Designing a minibinder against the co-chaperonin GroES

This site on GroES posed a mixed chemical problem: a binder had to cover nonpolar side chains lying among lysines on the target's helices, while also meeting the exposed backbone of an N-terminal loop.

Target sequence: MNYSMTFISPLVAEKFNQELPGCPTENRVLILSPKEVNQTKSGLIIPEQVKEGVPRKGVVVKSGEITEEYKTYRELVAVGRIVTYGLYAGKELEFETDKLSPALKQLLEKNVLTVLSMNEVVYSEPNN

Starting 63-residue minibinder: MEEFIKKYKEYMKEYKKGNLSDYEFAVLLTILGQDVQRSGDDSDEAEALKEKLISTIREVMNQ

In silico complex, binder last:
């Protein structure tokens, strides 16, 4: 069952990396994730309390400077990797999209960018 | 499901005409896959489309 599949390839992540100005601060990571649906197929609204325990998957777009203390994260949060984190971890960011390519603008209509500390990432896997 | 398949065919047609770059095509297919997932359709047909989308994205981005 692939209920948490992102469909975001490493090369899409690299394009975001190239086009976005700025960078996360030290030991933080910027993650692109599909926007959540808040209703079931039958139209039932999913309450926020039910969502609190649900992990979220996304793809790393950028990493900030990684200090010696955090050096073990270097491979775990490389651009393009699939990472899992708590649904409400970190901060969702809004970017001015005027300077982004049309393709990336479209992607941000259906996806969100979240910045979080690398120690809030609970799982990392290759993106094949 | 009919609308998702129609979009896939339309995007493929535009890509083969040269109206979409590899990157633009990959992004449209990414969003389409996410939309199929958001729809909650768990049929064999939906799973087959998602698998096709993944393989197509990989082919386009790995050339």
């Amino acid at each position: 069952m692939n209920y948490s599949m992102t469909f975001i390839s490493p090369l899409v992540a690299e394009k975001f990396n190239q086009e976005l100005p700025g960078c996360p601060t030290e030991n933080r990571v910027l993650i692109l994730s599909p926007k959540e649906v808040n209703q079931t197929k039958s139209g039932l609204i999913i309450p926020e309390q039910v969502k609190e325990g649900v992990p979220r998957k996304g793809v790393v777009v950028k990493s900030g400077e990684i200090t010696e203390e955090y050096k073990t994260y270097r491979e775990l949060v490389a651009v393009g990797r699939i990472v899992t984190y708590g649904l409400y971890a970190g901060k969702e960011l809004e970017f001015e999209t005027d300077k982004l390519s049309p393709a990336l603008k479209q992607l941000l209509e259906k996806n969100v960018l979240t910045v979080l500390s690398m120690n809030e990432v609970v799982y990392s896997e290759p993106n094949n | 499901m009919e609308e998702f398949i129609k979009k896939y065919k339309e995007y493929m047609k535009e890509y083969k005409k040269g109206n979409l770059s590899d990157y633009e095509f990959a992004v449209l297919l990414t969003i389409l896959g996410q939309d199929v997932q958001r729809s909650g359709d768990d049929s064999d047909e939906a799973e087959a489309l998602k698998e096709k989308l993944i393989s197509t994205i990989r082919e386009v981005m790995n050339q």

The binder faced the target with its second and third helices. All structures and outcomes here were computed, and none was measured.

1. V27F/G33F placed two aromatic rings on helix 2, where V27 had rested against target A103 and L107 and G33 had grazed target F7. In silico, the pair lowered affinity sharply. No reliable complex emerged. Crowding was a plausible cause, but neither mutation could be singled out.

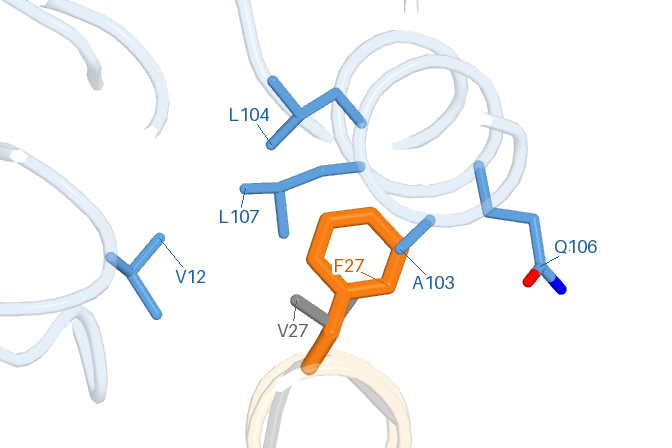
V27F, overlaid on the earlier pose near target A103 and L107, with the old side chain gray, the new one orange and target residues blue. Here and below, any dashes link polar atoms that lie close in one sampled model; the text counts only contacts that most of the models share.

2. R38M removed a helix 2 arginine that hydrogen-bonded to the backbone of target K35 and K110, close to the positive charge of K110. Predicted binding was worse than that of the running best. Methionine only brushed the target, and binder Q34 lost contact with target P34. The backbone bonds apparently outweighed any charge repulsion.

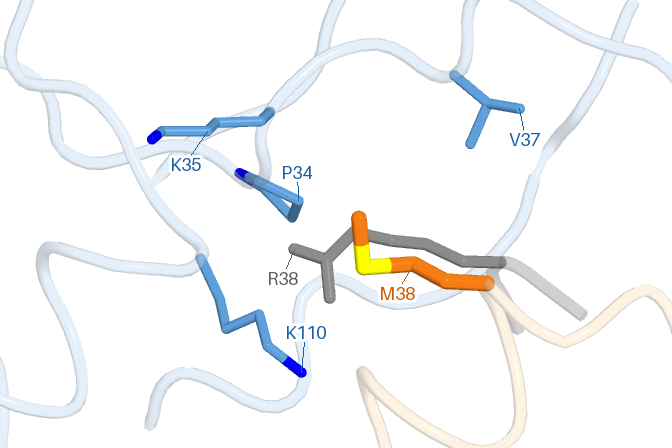
R38M beside target P34, K35, V37 and K110.

3. D35N/M61Y changed D35 on helix 2, which formed a salt bridge with target K110, and M61 on helix 3, which lightly touched target S9 and L11. The variant was likely to bind far less avidly than the running best. It could not be placed with confidence, and either the lost charge or the added ring might have been responsible.

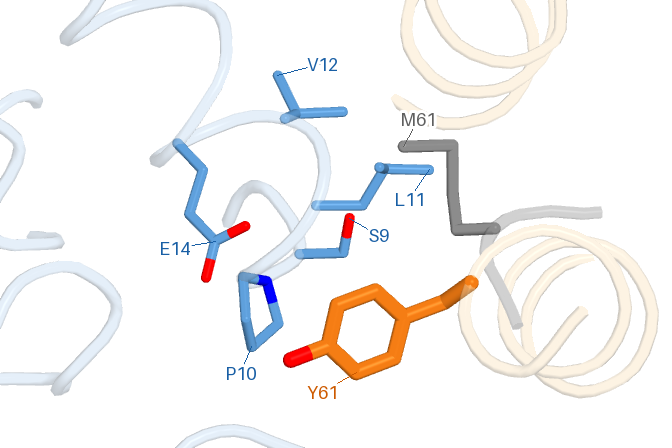
M61Y near target S9, P10, L11, V12 and E14.

4. G33L added a branched side chain where glycine had scarcely met target F7. Computed affinity fell steeply. Leucine packed against target S4 and F7, but the hydrogen bonds from binder T30 and Q34 to the backbone of target F7 and T6 disappeared. Filling this space seemed to displace the loop.

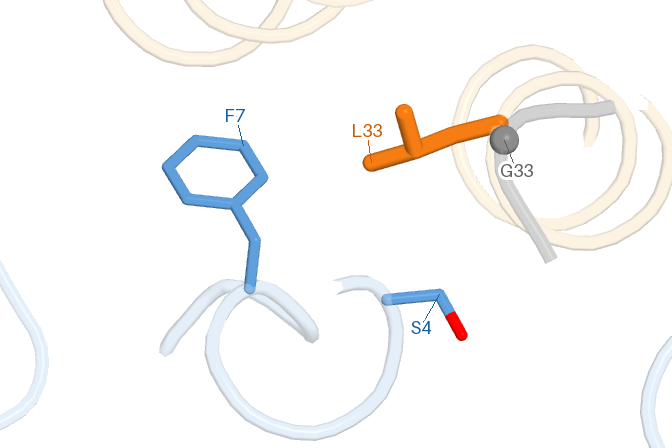
G33L with target S4 and F7.

5. G33Y/M61Y put tyrosines at two positions of marginal contact, G33 by target F7 and M61 by target S9 and L11. Modelled binding was much worse than that of the running best. With no dependable pose, contacts could not explain the loss, although bulk at binder position 33 was again a suspect.

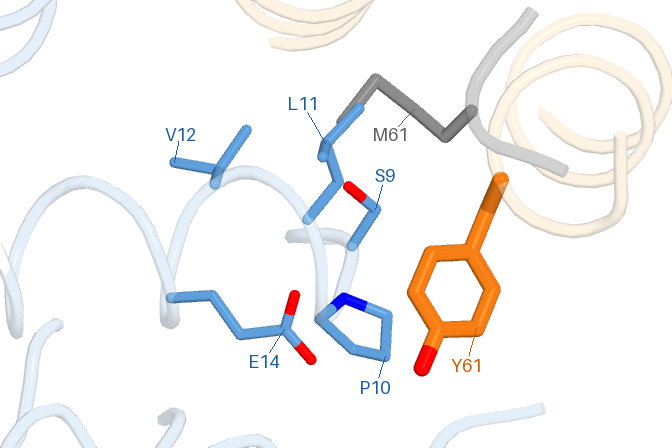
M61Y alongside target S9 to V12 and E14.

6. Q34I replaced a helix 2 glutamine that hydrogen-bonded to target N111 and the T6 backbone, and lay against target F7 and P34. The variant was expected to bind far less avidly than the running best. Its placement was uncertain. Isoleucine's side chain cannot form hydrogen bonds, so a link between the target's loop and strand was probably lost.

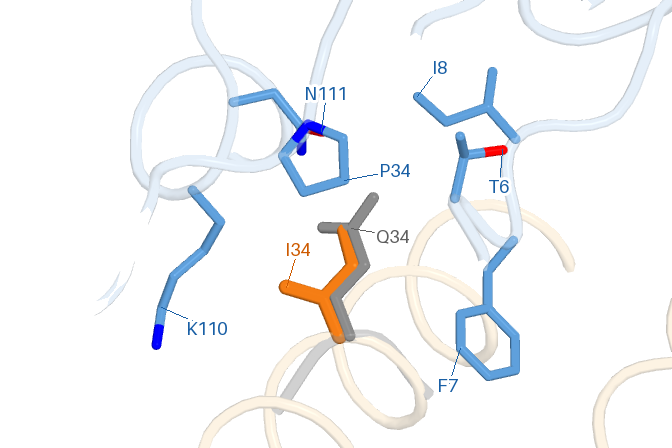
Q34I, overlaid on the earlier pose among target T6, F7, P34 and N111.

7. Q37Y/R58L altered two more backbone partners: Q37 on helix 2 bonded to target Y3 and touched target F7, while R58 on helix 3 bonded to target N128. In silico, affinity dropped markedly. Tyrosine leaned on target T6, and leucine hardly reached target N128. Losing both hydrogen bonds probably mattered, though each mutation's share was unresolved.

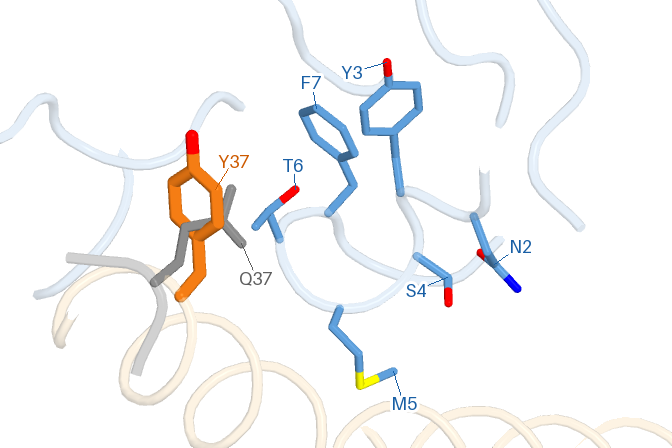
Q37Y along target residues N2 to F7.

8. G33K introduced a long, charged side chain at the glycine next to target F7. Predicted binding was far worse than that of the running best. No trustworthy complex was obtained, but the result suggested that flexibility and polarity did not make bulk acceptable here.

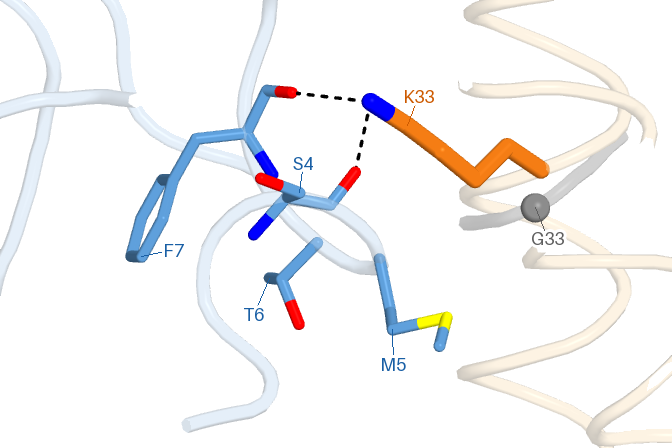
G33K near target S4, M5, T6 and F7.

9. G33W set the largest side chain at the same glycine beside target F7. The variant was likely to bind much less avidly than the running best. Tryptophan contacted target M5 and F7, yet binder T30 and Q34 lost their backbone bonds, as with leucine. Extra packing appeared to be a poor exchange for them.

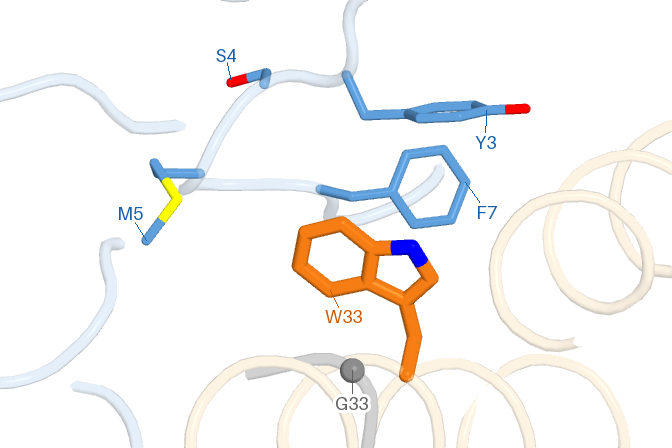
G33W with target Y3, S4, M5 and F7.

10. V27M lengthened the valine seated on target A103 and L107. Calculated affinity decreased greatly. Methionine kept both contacts and reached target V12 and L104, while binder Y23 lost its contact with that leucine. The longer chain may have crowded its neighbour in a space suited to valine.

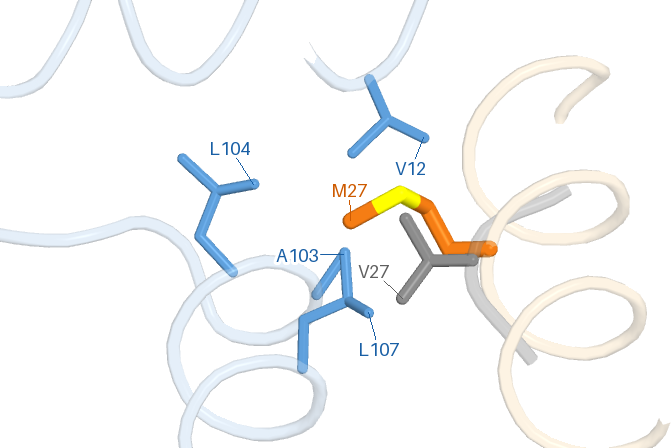
V27M among target V12, A103, L104 and L107.

11. L28K exchanged a helix 2 leucine that only skimmed target Q106. Predicted binding was better than that of the running best, and the mutation was carried forward. Lysine also just skimmed target Q106, so the contacts did not explain the gain. A charged residue may simply have suited this interface edge.

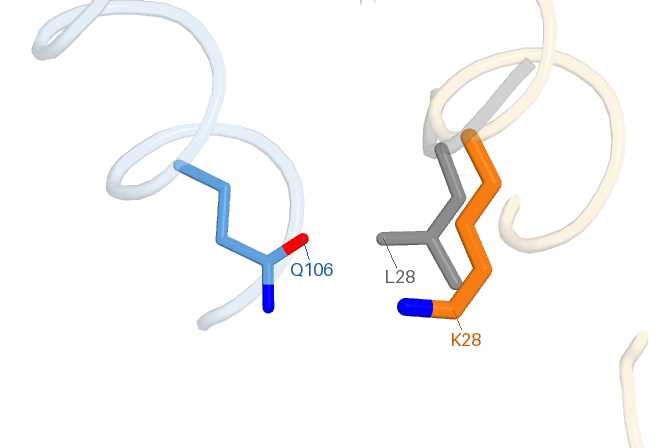
L28K beside target Q106.

12. I31K put a charge on helix 2 where isoleucine had nestled against target Q106, L107 and K110. The variant was expected to bind far less avidly than the running best. Lysine hydrogen-bonded to target Q106 but no longer packed against K110, and binder R38 lost its bond to target K35. Repulsion from target K110 and poorer nonpolar cover were likely causes.

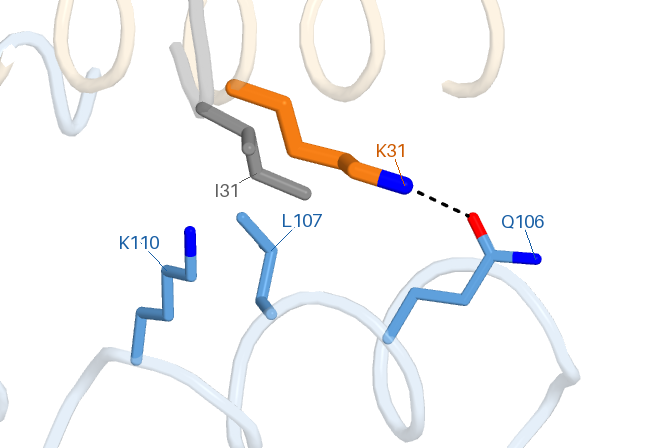
I31K with target Q106, L107 and K110.

13. G33Y, now as a single mutation, replaced the glycine bordering target F7. In silico, it lowered affinity sharply. Tyrosine touched target F7 and bonded to the backbone of target S4, but binder Q34 lost its hold on target T6 and P34. Once more, bulk seemed to disturb the loop.

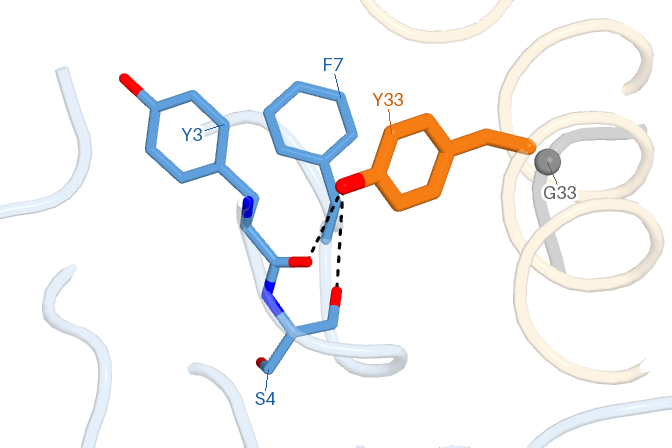
G33Y near target Y3, S4 and F7.

14. Y23F/R58H removed the hydroxyl from a helix 2 ring lying against target K15, A103 and L104, and replaced the arginine bonded to the backbone of target N128. Modelled binding was better than that of the running best, and both mutations were kept. Phenylalanine retained the ring's contacts and also met target V12 and E19, while histidine bonded to target S9 and packed against L11. Binder Q37 gained a bond to the backbone of target M5. Either a less polar ring or a more compact hydrogen-bonding group could have helped.

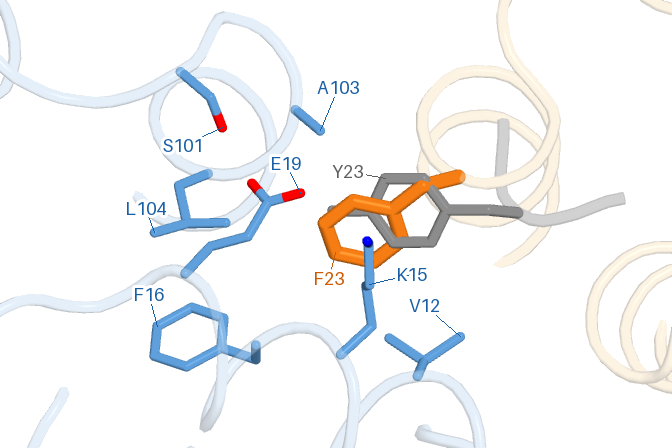
Y23F among target V12, K15, E19, A103 and L104.

15. E24M replaced a helix 2 glutamate in faint contact with target P102 and A103. The variant was likely to bind about as well as the running best, and was not kept. Methionine packed against both residues, but binder V27 lost target A103 and binder K50 lost target Y3, so gains and losses may have cancelled.

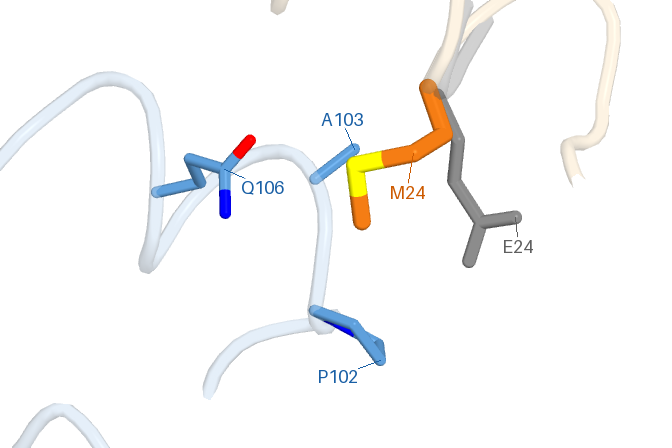
E24M beside target P102, A103 and Q106.

16. G33Y/R38K changed the glycine by target F7 and the arginine that touched target V37 and bonded to the K110 backbone. Computed affinity fell. Tyrosine lay against target F7, lysine only grazed target K35, and binder Q34 and Q37 lost their bonds to the loop. Lost backbone bonds were again a likely cause, though the two effects could not be separated.

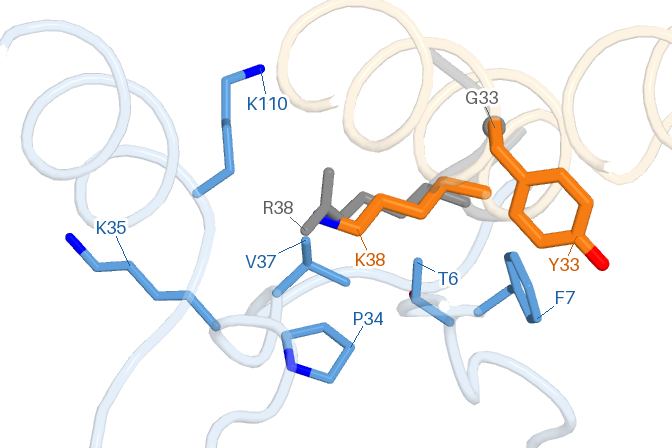
R38K and G33Y with target T6, F7, P34, K35, V37 and K110.

17. I54W enlarged a helix 3 residue that rested on target Y3 and F7. Predicted binding was better than that of the running best, and the mutation was kept. Tryptophan held those contacts and added target M1, N2, I8, S9, P10 and N128, while binder H58 settled against target S9 and P10. The broad indole apparently had room to cover the loop without breaking its backbone bonds.

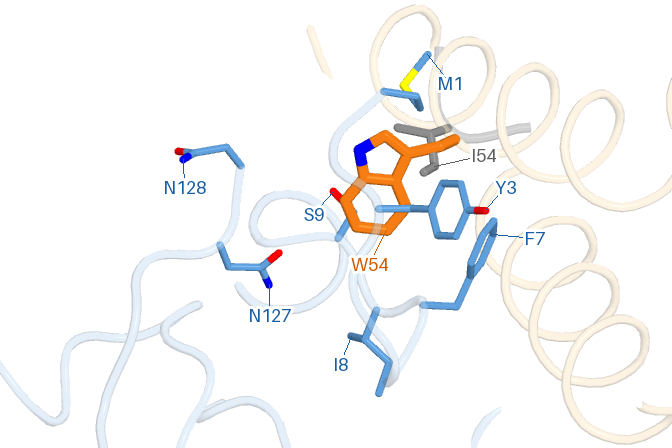
I54W among target M1, Y3, F7, I8, S9 and N128.

The best design combined Y23F/L28K/I54W/R58H. It was predicted to bind far better than the starting design, with a confidently modelled interface.

Final sequence: MEEFIKKYKEYMKEYKKGNLSDFEFAVKLTILGQDVQRSGDDSDEAEALKEKLWSTIHEVMNQ

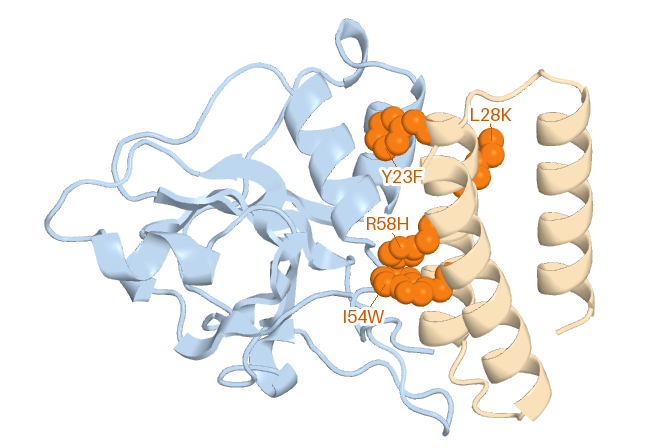
The final complex, with the target pale blue, the binder pale orange and side chains that differ from the start as orange spheres.

Against the target's helices, the predictions favored nonpolar binder residues: an aromatic ring at 23, a compact valine at 27 and isoleucine at 31. Beside these, binder D35 paired with target K110, and binder K28 hydrogen-bonded to target Q106 in the final model. Binder Q34, Q37 and R38 supplied polar side chains that bonded to the target's backbone. On helix 3, the predictions favored a large aromatic at 54, with H58 meeting target S9 to L11, although H58 and F23 were only introduced together. They argued against bulk in place of binder G33, a longer side chain at 27, a positive charge at 31, and trading the backbone hydrogen bonds made by helix 2 for extra packing.